A binder that meets the strands of a β-sheet has to satisfy backbone groups with strict hydrogen-bond geometry while also fitting the side chains around them. The target here, an AP2/ERF domain-containing protein from a marine sediment metagenome, poses this problem with strands that mix aromatic, polar and charged residues, bordered by loops that carry both kinds of charge.

The target sequence is: MYPKWRKHTDRRLPYWRLKVGHFIAEVLDETSDGGKYSGCVYLSNNKIGFTVWHTQKAHRTARQAKVAAFLAIRQECQGVLTLTDHMDTRYY

The starting binder is a nanobody (VHH) of 119 residues: QVQLQESGGGLVQAGGSLRLSCAASGIDISYNNMAWYRQTPGKQRERIAIIFNNGDINYVDSVKGRFTISRDDAKNTMYLQMNSLIPEDTAVYYCNLRRSTDDYLDDFWGRGTQVTVSS

A model of the two together, with the target as the first chain:
Amino acid sequence: MYPKWRKHTDRRLPYWRLKVGHFIAEVLDETSDGGKYSGCVYLSNNKIGFTVWHTQKAHRTARQAKVAAFLAIRQECQGVLTLTDHMDTRYY
Amino acid sequence: QVQLQESGGGLVQAGGSLRLSCAASGIDISYNNMAWYRQTPGKQRERIAIIFNNGDINYVDSVKGRFTISRDDAKNTMYLQMNSLIPEDTAVYYCNLRRSTDDYLDDFWGRGTQVTVSS
């Protein structure tokens, strides 16, 4: 099953969530507060997400924020692959 | 139960300073993103500052260089230092605490504190 963005309206501001393994991406619709769309990516410890990325400048559309958050997850995963590709077995 | 209590608002002359506090109970702020919002009558509420649970900080342009967000995890309290105040800063200031979990987003709000900046 492929991860999909799910929209939520159960809080004051609408938001979207995407879960990919232990990553949680959220895009917040702040337009009712005079803002734009912001994104945040968390790494979960199976209970609470700890921020590993967030938008520096809010995006004009939810789609742009979703793409940015998804690319941030990809970059985190690529970093792990690159690091483990260079691991020396003397440490095991 | 989670409660957020703002304090430190009041009347101040233009050019002055105020320090707002948001004391949290029932939740550990160190695992949360926390923000300050403000709202004037007839206008939309706006987020003016946020501190993420990794320590990163963002401001809107209208307050950069004048306002400083911080937190003291040992006191479970967030602060907003407001310097060089102008009449346009007059608003109700709200504390917000937001926590992402595996299943849902927690979203908590204070009651607000009035800040009035006179000419």
């Amino acid at each position: 099953m492929y991860p999909k963005w799910r929209k939520h309206t159960d809080r004051r501001l609408p938001y979207w969530r995407l879960k990919v393994g232990h990553f949680i991406a959220e895009v917040l619709d702040e337009t009712s507060d005079g803002g734009k769309y912001s994104g945040c990516v968390y790494l979960s410890n199976n209970k609470i997400g700890f921020t590993v990325w967030h938008t520096q400048k809010a995006h004009r559309t939810a789609r742009q924020a979703k793409v940015a958050a998804f690319l941030a997850i990809r970059q985190e995963c690529q970093g792990v692959l690159t690091l483990t590709d260079h691991m020396d077995t003397r440490y095991y | 139960q989670v409660q957020l209590q703002e304090s430190g608002g009041g009347l101040v002359q233009a050019g002055g300073s105020l320090r707002l506090s948001c004391a949290a109970s029932g939740i550990d702020i160190s695992y949360n993103n926390m923000a300050w919002y403000r709202q004037t009558p007839g206008k939309q509420r706006e987020r003016i500052a946020i501190i993420f649970n990794n320590g990163d900080i963002n401001y809107v342009d209208s307050v950069k260089g004048r306002f400083t967000i911080s937190r003291d995890d040992a006191k479970n309290t967030m602060y907003l230092q407001m310097n060089s105040l102008i009449p346009e800063d007059t608003a109700v200031y709200y504390c917000n605490l937001r926590r992402s979990t595996d299943d849902y987003l927690d979203d908590f709000w204070g009651r607000g504190t009035q800040v009035t900046v006179s000419s």

Every structure described here is computed, as is every judgment that a change strengthens, weakens or maintains binding; nothing is measured. Numbering runs sequentially along each chain and follows no antibody scheme. Each mutant is made from the template, meaning the best design so far, and compared with it. The template changes only when a mutant improves on it.

## Mutant 1: N54A and T101F

Computed against the starting template, N54A with T101F is strongly negative for binding. In the template, CDR2 residue N54 lies against target T51 and hydrogen-bonds to its backbone, while the backbone of CDR3 residue T101 bonds to target R17. The mutant has no reliable bound structure. Alanine cannot form a side-chain hydrogen bond and phenylalanine may crowd the loop, so either could be responsible.

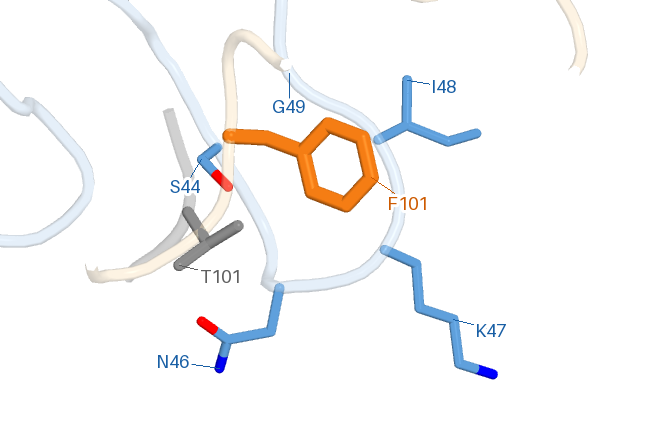
Binder T101F, with the old side chain in gray, the new one in orange, and target S44, N46, K47, I48 and G49 in blue. In every panel, a dashed line is a polar contact in that particular model; the text follows the consensus of the predictions, so the two can differ.

## Mutant 2: N53Y

Incorporating N53Y is predicted to reduce affinity sharply. N53, in CDR2, hydrogen-bonds to the backbone of target G49 and T51 and to the T51 side chain. With tyrosine there, the binder cannot be placed with confidence. A compact amide can both donate and accept hydrogen bonds close to a strand, a role for which a large ring is probably ill suited.

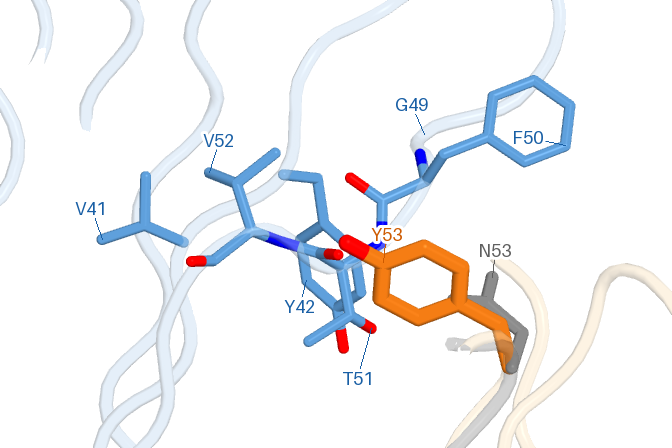
Binder N53Y, overlaid on the template's pose, with target V41, Y42, G49, F50, T51 and V52.

## Mutant 3: Y31F and D56Y

The modelled effect of Y31F with D56Y is reduced target engagement relative to the template. In CDR1, F31 rests on target I48 and F50 just as tyrosine does. In CDR2, Y56 still touches target H54, but trades the aspartate's hydrogen bond with that histidine for one with target Q56. The trade may be unfavorable, although a cost from the lost Y31 hydroxyl cannot be excluded.

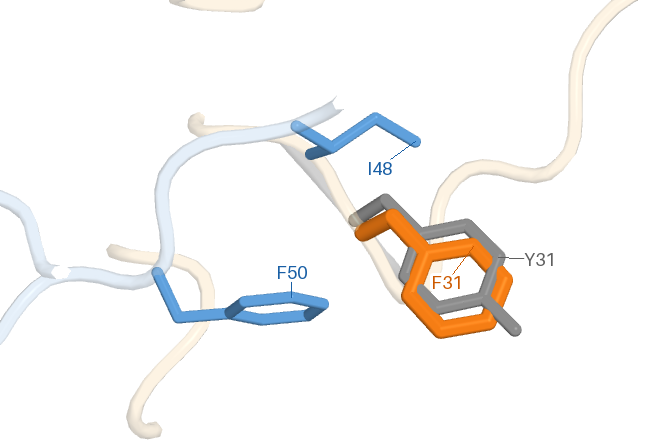
Binder Y31F beside target I48 and F50.

## Mutant 4: D56N and D102T

Compared with the template, D56N with D102T is computed to be negative for binding. Binder N56 preserves the contacts with target H54. In CDR3, T102 keeps hydrogen bonds to target R17 and S44 but loses the aspartate's contacts with target K19, N46 and K47. Elsewhere, binder Y104 loses its backbone bond to target R17, and binder Y37 gains a bond to target E30. A loosened CDR3 is a plausible cause, though neither replacement is tested alone.

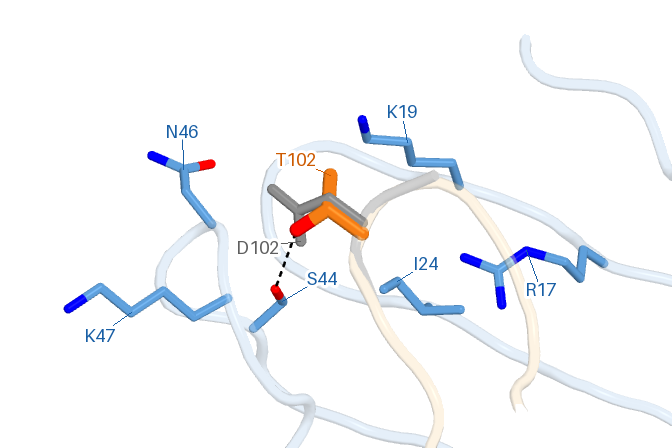
Binder D102T among target R17, K19, I24, S44, N46 and K47.

## Mutant 5: D103P and Y104Q

Introducing D103P and Y104Q is expected to lower affinity greatly. In the template's CDR3, D103 only grazes target R17, while Y104 bonds to that arginine through its backbone. No dependable complex emerges for the mutant. Proline restricts backbone rotation and could distort the loop, but its effect cannot be separated from that of the glutamine.

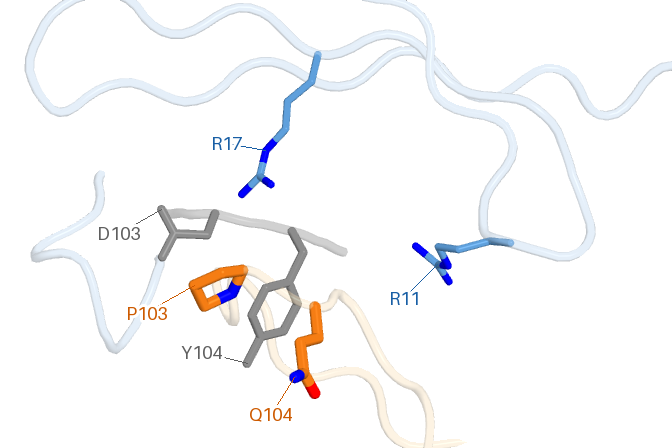
Binder D103P and Y104Q with target R11 and R17.

## Mutant 6: N54D and D102S

With N54D and D102S, predicted target engagement falls far below the template's. Binder N54 normally bonds to the backbone of target T51, and binder D102 contacts target R17, K19, S44, N46 and K47. The mutant's position on the target is uncertain. Aspartate at 54 lacks the amide's hydrogen-bond donor, and serine at 102 removes a negative charge from basic surroundings; both losses could matter.

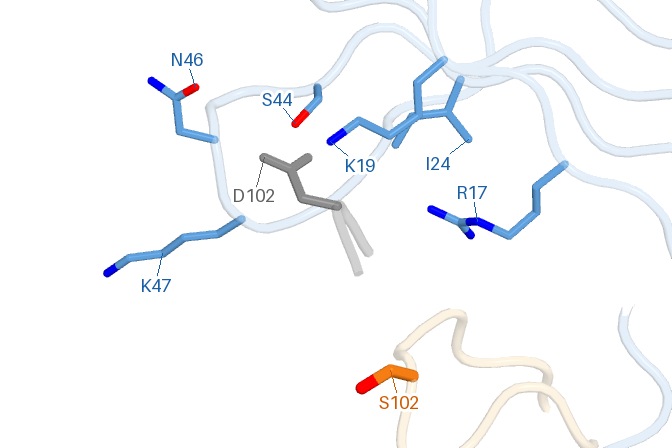
Binder D102S, overlaid on the template's pose, with target R17, K19, I24, S44, N46 and K47.

## Mutant 7: R99I and S100K

Computed against the template, R99I with S100K is strongly negative for binding. In CDR3, position 99 loses its contact with target I48. Binder K100 stays against target Y42 and G49 and forms a salt bridge with target E26, but gives up serine's hydrogen bond to target R17. Nearby, binder D102 loses contacts with target N46 and K47. The new ion pair apparently cannot offset the disturbance along the loop.

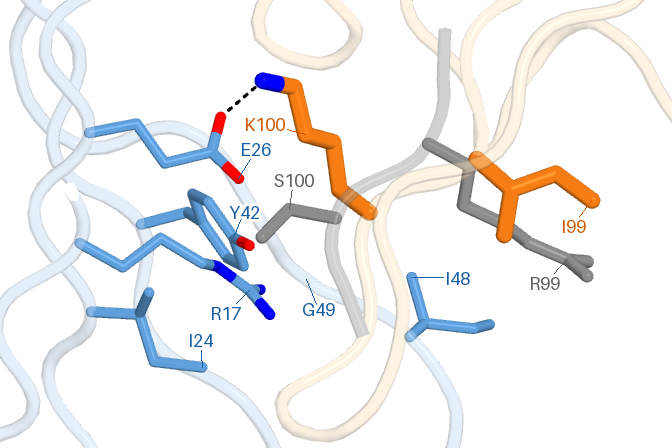
Binder R99I and S100K with target R17, I24, E26, Y42, I48 and G49.

## Mutant 8: N33P and D107Y

Incorporating N33P and D107Y is predicted to cause a large drop in affinity. In the template, CDR1 residue N33 hydrogen-bonds to target Y42 and T51, and CDR3 residue D107 lies against target R11. The mutant yields no trustworthy arrangement. Proline cannot reproduce the amide's bonds, which makes it a reasonable suspect, although the tyrosine may contribute.

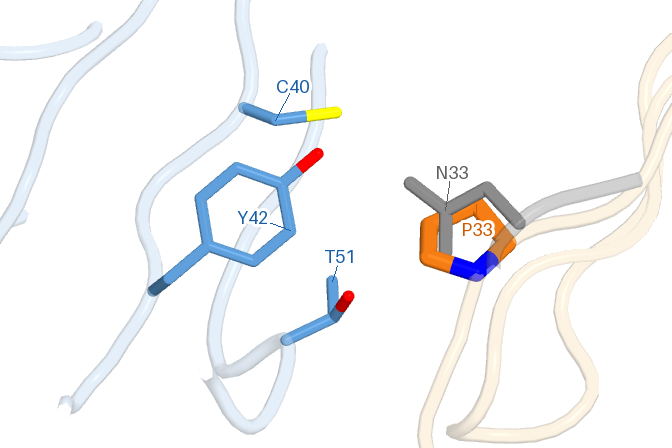
Binder N33P near target C40, Y42 and T51.

## Mutant 9: F52K and N53Q

The computed effect of F52K with N53Q is greatly reduced target engagement. In the template's CDR2, F52 covers target C40, T51 and H54, and N53 bonds to target G49 and T51. The mutant's contacts cannot be assigned reliably. Lysine puts a charge where a nonpolar ring sat, and glutamine extends the amide by one carbon; either might spoil a close fit.

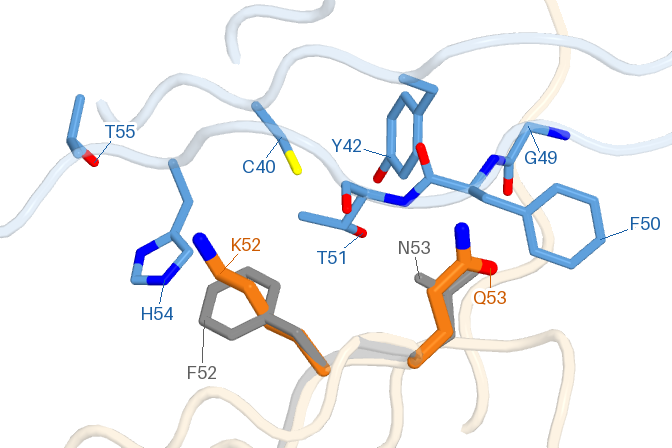
Binder F52K and N53Q, overlaid on the template's pose, with target C40, Y42, G49, F50, T51, H54 and T55.

## Mutant 10: D107R

Set against the template, D107R is computed to be positive for binding. The CDR3 aspartate touches target R11, whereas arginine lies along target L13 and hydrogen-bonds to its backbone. Its long side chain, tipped with donors, probably reaches a partner that aspartate cannot use.

The wider interface also adjusts. Framework Y37 gains a bond to target E30, and framework E46 and V60 meet target T31 and D33, respectively. Binder Q44 leaves target S32, and binder D102 and L105 lose their respective backbone bonds to target K47 and R11. D107R is carried forward in the template.

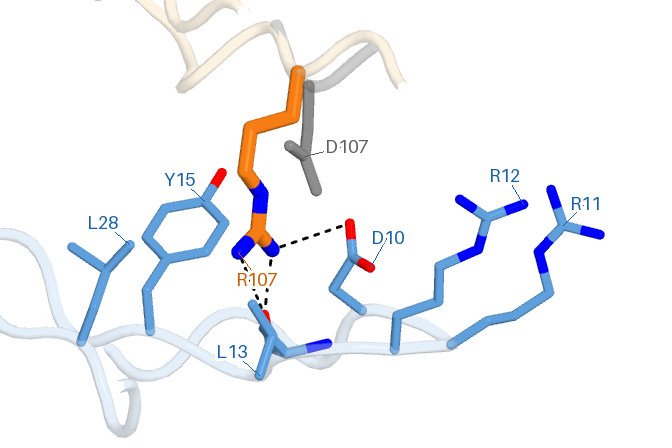
Binder D107R with target D10, R11, R12, L13, Y15 and L28.

## Mutant 11: D102Y

Adding D102Y to the new template is expected to reduce affinity severely. Here binder D102 forms a salt bridge with target K19, hydrogen-bonds to target R17 and S44, and touches target N46. The tyrosine mutant has no well-defined placement. A bulky neutral ring seems a poor match for a polar site that accommodates a small acid.

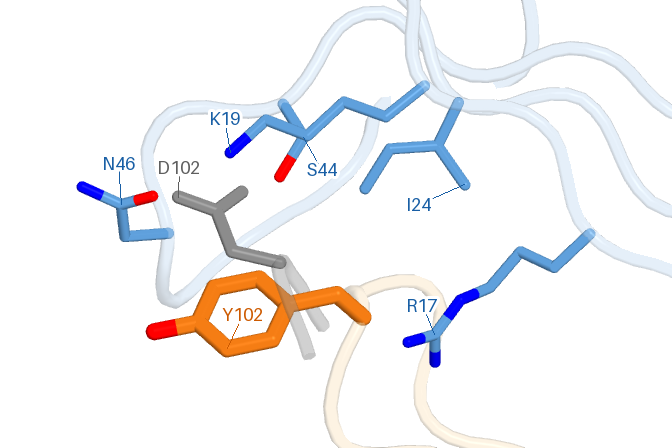
Binder D102Y among target R17, K19, I24, S44 and N46.

## Mutant 12: Y104R and R107E

With Y104R and R107E, modelled target engagement is reduced relative to the template. Binder position 104 loses its backbone bond to target R17 and brings a positive charge near target R11. Binder E107 exchanges the contacts with target L13 for a salt bridge to target R12, and the framework contacts gained with D107R give way to others. Either charge repulsion or the departure from L13 could explain the decline.

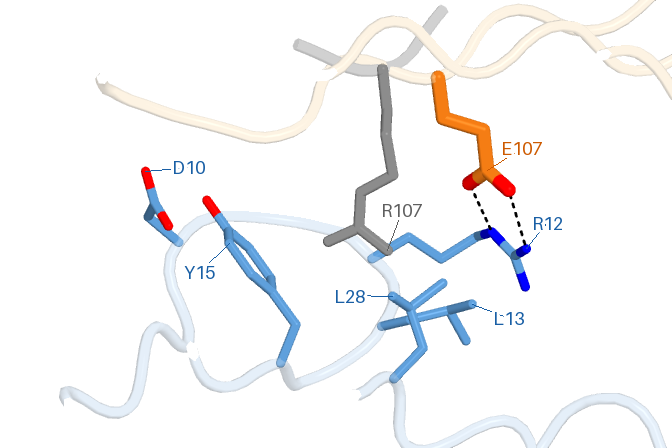
Binder R107E with target D10, R12, L13, Y15 and L28.

## Mutant 13: F52Y and L105T

Computed against the template, F52Y with L105T is heavily negative for binding. Binder F52 sits on target C40, T51 and H54. In CDR3, L105 nestles against target Y15, E26 and L28, with a backbone bond to Y15. No convincing bound structure is found for the mutant. The added hydroxyl may lack room, or the shorter, more polar threonine may leave nonpolar surface uncovered.

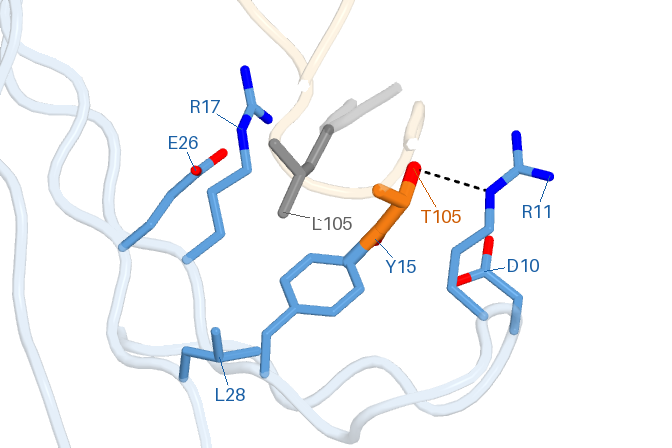
Binder L105T with target D10, R11, Y15, R17, E26 and L28.

## Mutant 14: F52L and T101S

Incorporating F52L and T101S is predicted to weaken affinity greatly. Leucine removes the flat ring that meets target C40, T51 and H54, and serine removes the branching of a residue whose backbone bonds to target R17. The resulting complex is too uncertain to interpret. Poorer packing or a more flexible CDR3 could be at work, even though both replacements look conservative.

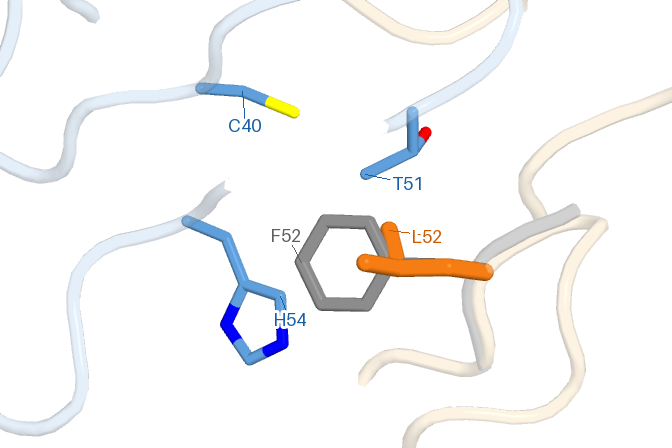
Binder F52L, overlaid on the template's pose, with target C40, T51 and H54.

## Mutant 15: D103E and Y104R

The predicted effect of D103E with Y104R is improved target engagement relative to the template. Binder E103, like the aspartate before it, only brushes target R17. Binder R104 loses the backbone bond to R17 and makes only marginal contact with target Y15 and R17. These contacts do not explain the gain, and neither replacement can take sole credit. Both join R107 in the template.

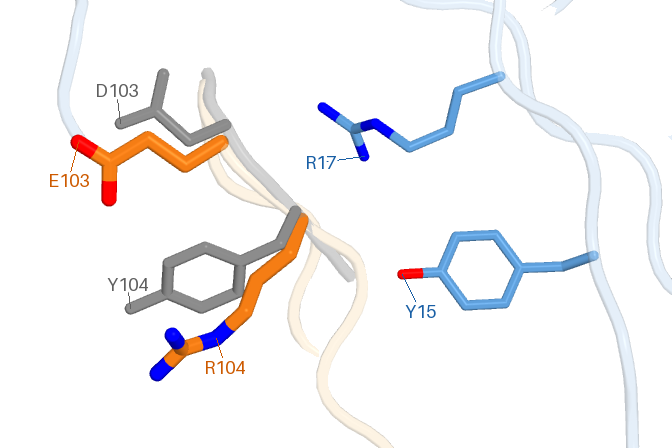
Binder D103E and Y104R near target Y15 and R17.

## Mutant 16: Y59R and S100W

Compared with the updated template, Y59R with S100W is computed to be negative for binding. CDR2 position 59 makes no persistent target contact in either form. Binder W100 spreads over target R17, I24, Y42, S44, I48 and G49, but forfeits serine's hydrogen bonds to target R17, E26 and G49. Binder N33 also loses its bond to target T51. Broader packing appears to be a poor exchange for this polar network, though R59 may share the blame.

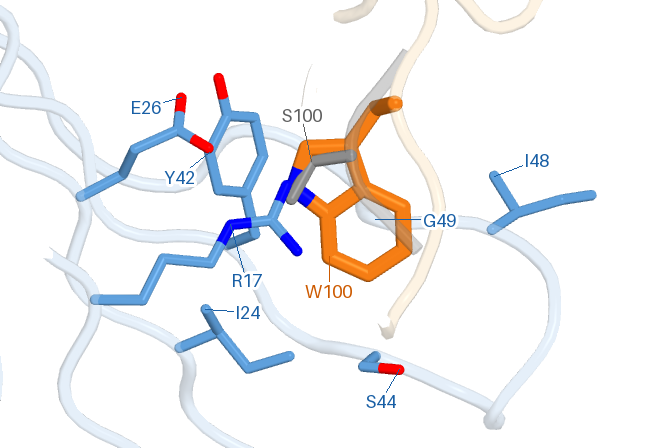
Binder S100W with target R17, I24, E26, Y42, S44, I48 and G49.

## Mutant 17: R107E

Introducing R107E alone is expected to cut affinity sharply. As in mutant 12, the glutamate pairs with target R12 and abandons target L13. Framework contacts rearrange too, with binder E46 losing its hold on target T31 and D33. With the replacement now isolated, the comparison suggests that arginine's contact with L13, and the framework fit that accompanies it, outweigh an ion pair with this basic loop.

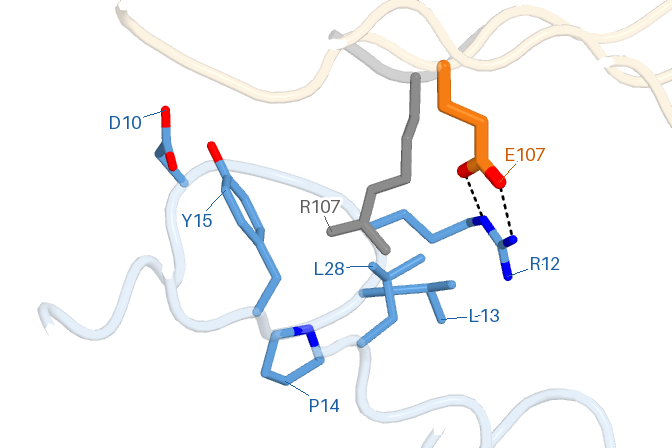
Binder R107E with target D10, R12, L13, P14, Y15 and L28.

## Mutant 18: D28I

With D28I, computed target engagement is far lower than the template's. D28, in CDR1, has no lasting contact with the target, yet the mutant cannot be positioned reliably. Contacts therefore offer no explanation. The aspartate may help to shape its own loop, but this is conjecture.

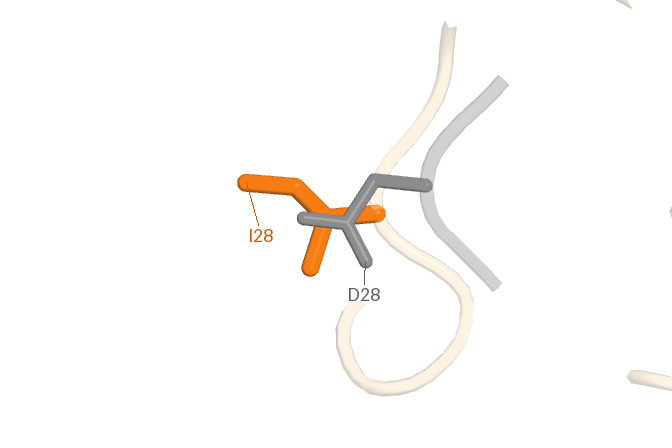
Binder D28I, with no target residue close enough to be drawn.

## Mutant 19: R104K

Computed against the template, R104K is essentially flat for binding. The CDR3 arginine only skims target Y15 and R17, while lysine lies near the like charge of target R11 at no evident cost. This peripheral position seems to accept either basic side chain. The template keeps R104.

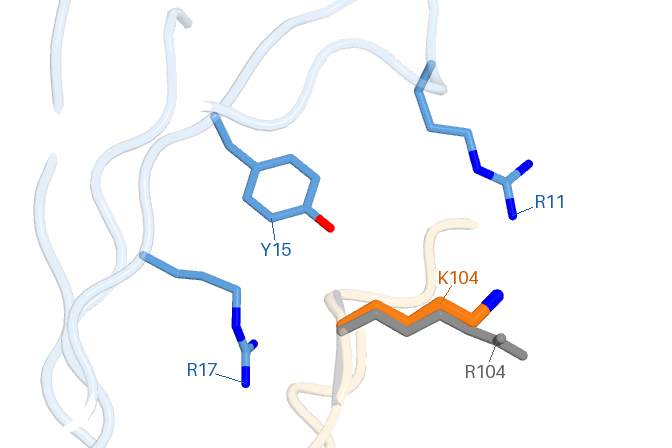
Binder R104K near target R11, Y15 and R17.

## What the target asks of a binder

The best design overall is mutant 15, which carries D103E, Y104R and D107R. Its interface is modelled with confidence, and its predicted binding is far better than that of the starting nanobody.

Its sequence is: QVQLQESGGGLVQAGGSLRLSCAASGIDISYNNMAWYRQTPGKQRERIAIIFNNGDINYVDSVKGRFTISRDDAKNTMYLQMNSLIPEDTAVYYCNLRRSTDERLDRFWGRGTQVTVSS

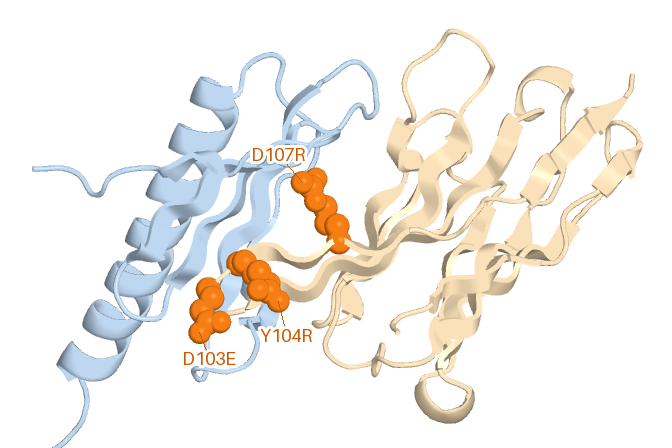
The whole final complex, with the target in pale blue, the binder in pale orange, and side chains that differ from the start as orange spheres.

The predictions favor compact polar side chains along the target's strands. Binder N33, N53 and N54 gather around target T51, with further bonds to target Y42 and G49. Binder D56 bonds to target H54, S100 links target R17, E26 and G49, and D102 fits beside target R17, S44 and N46. Nonpolar support comes from binder F52 over target C40, T51 and H54, and from binder L105 against target Y15 and L28. The case for N53 and D102 rests on single replacements, whereas the others are inferred from paired ones.

Toward the margin of the site, the predictions favor arginine at binder position 107, where it reaches the backbone of target L13, together with a framework that lies against the target loop from E30 to D33. Alongside binder E103, either arginine or lysine serves at 104.

They disfavor bulky rings at binder positions 53 and 102, and probably at 100, as well as an acid at 107 and isoleucine in place of D28. Every mutant that alters F52 or introduces a proline also fares poorly, although each carries a second replacement. On this surface, the predictions generally favor keeping well-placed hydrogen bonds over trading them for a new salt bridge or a larger patch of contact.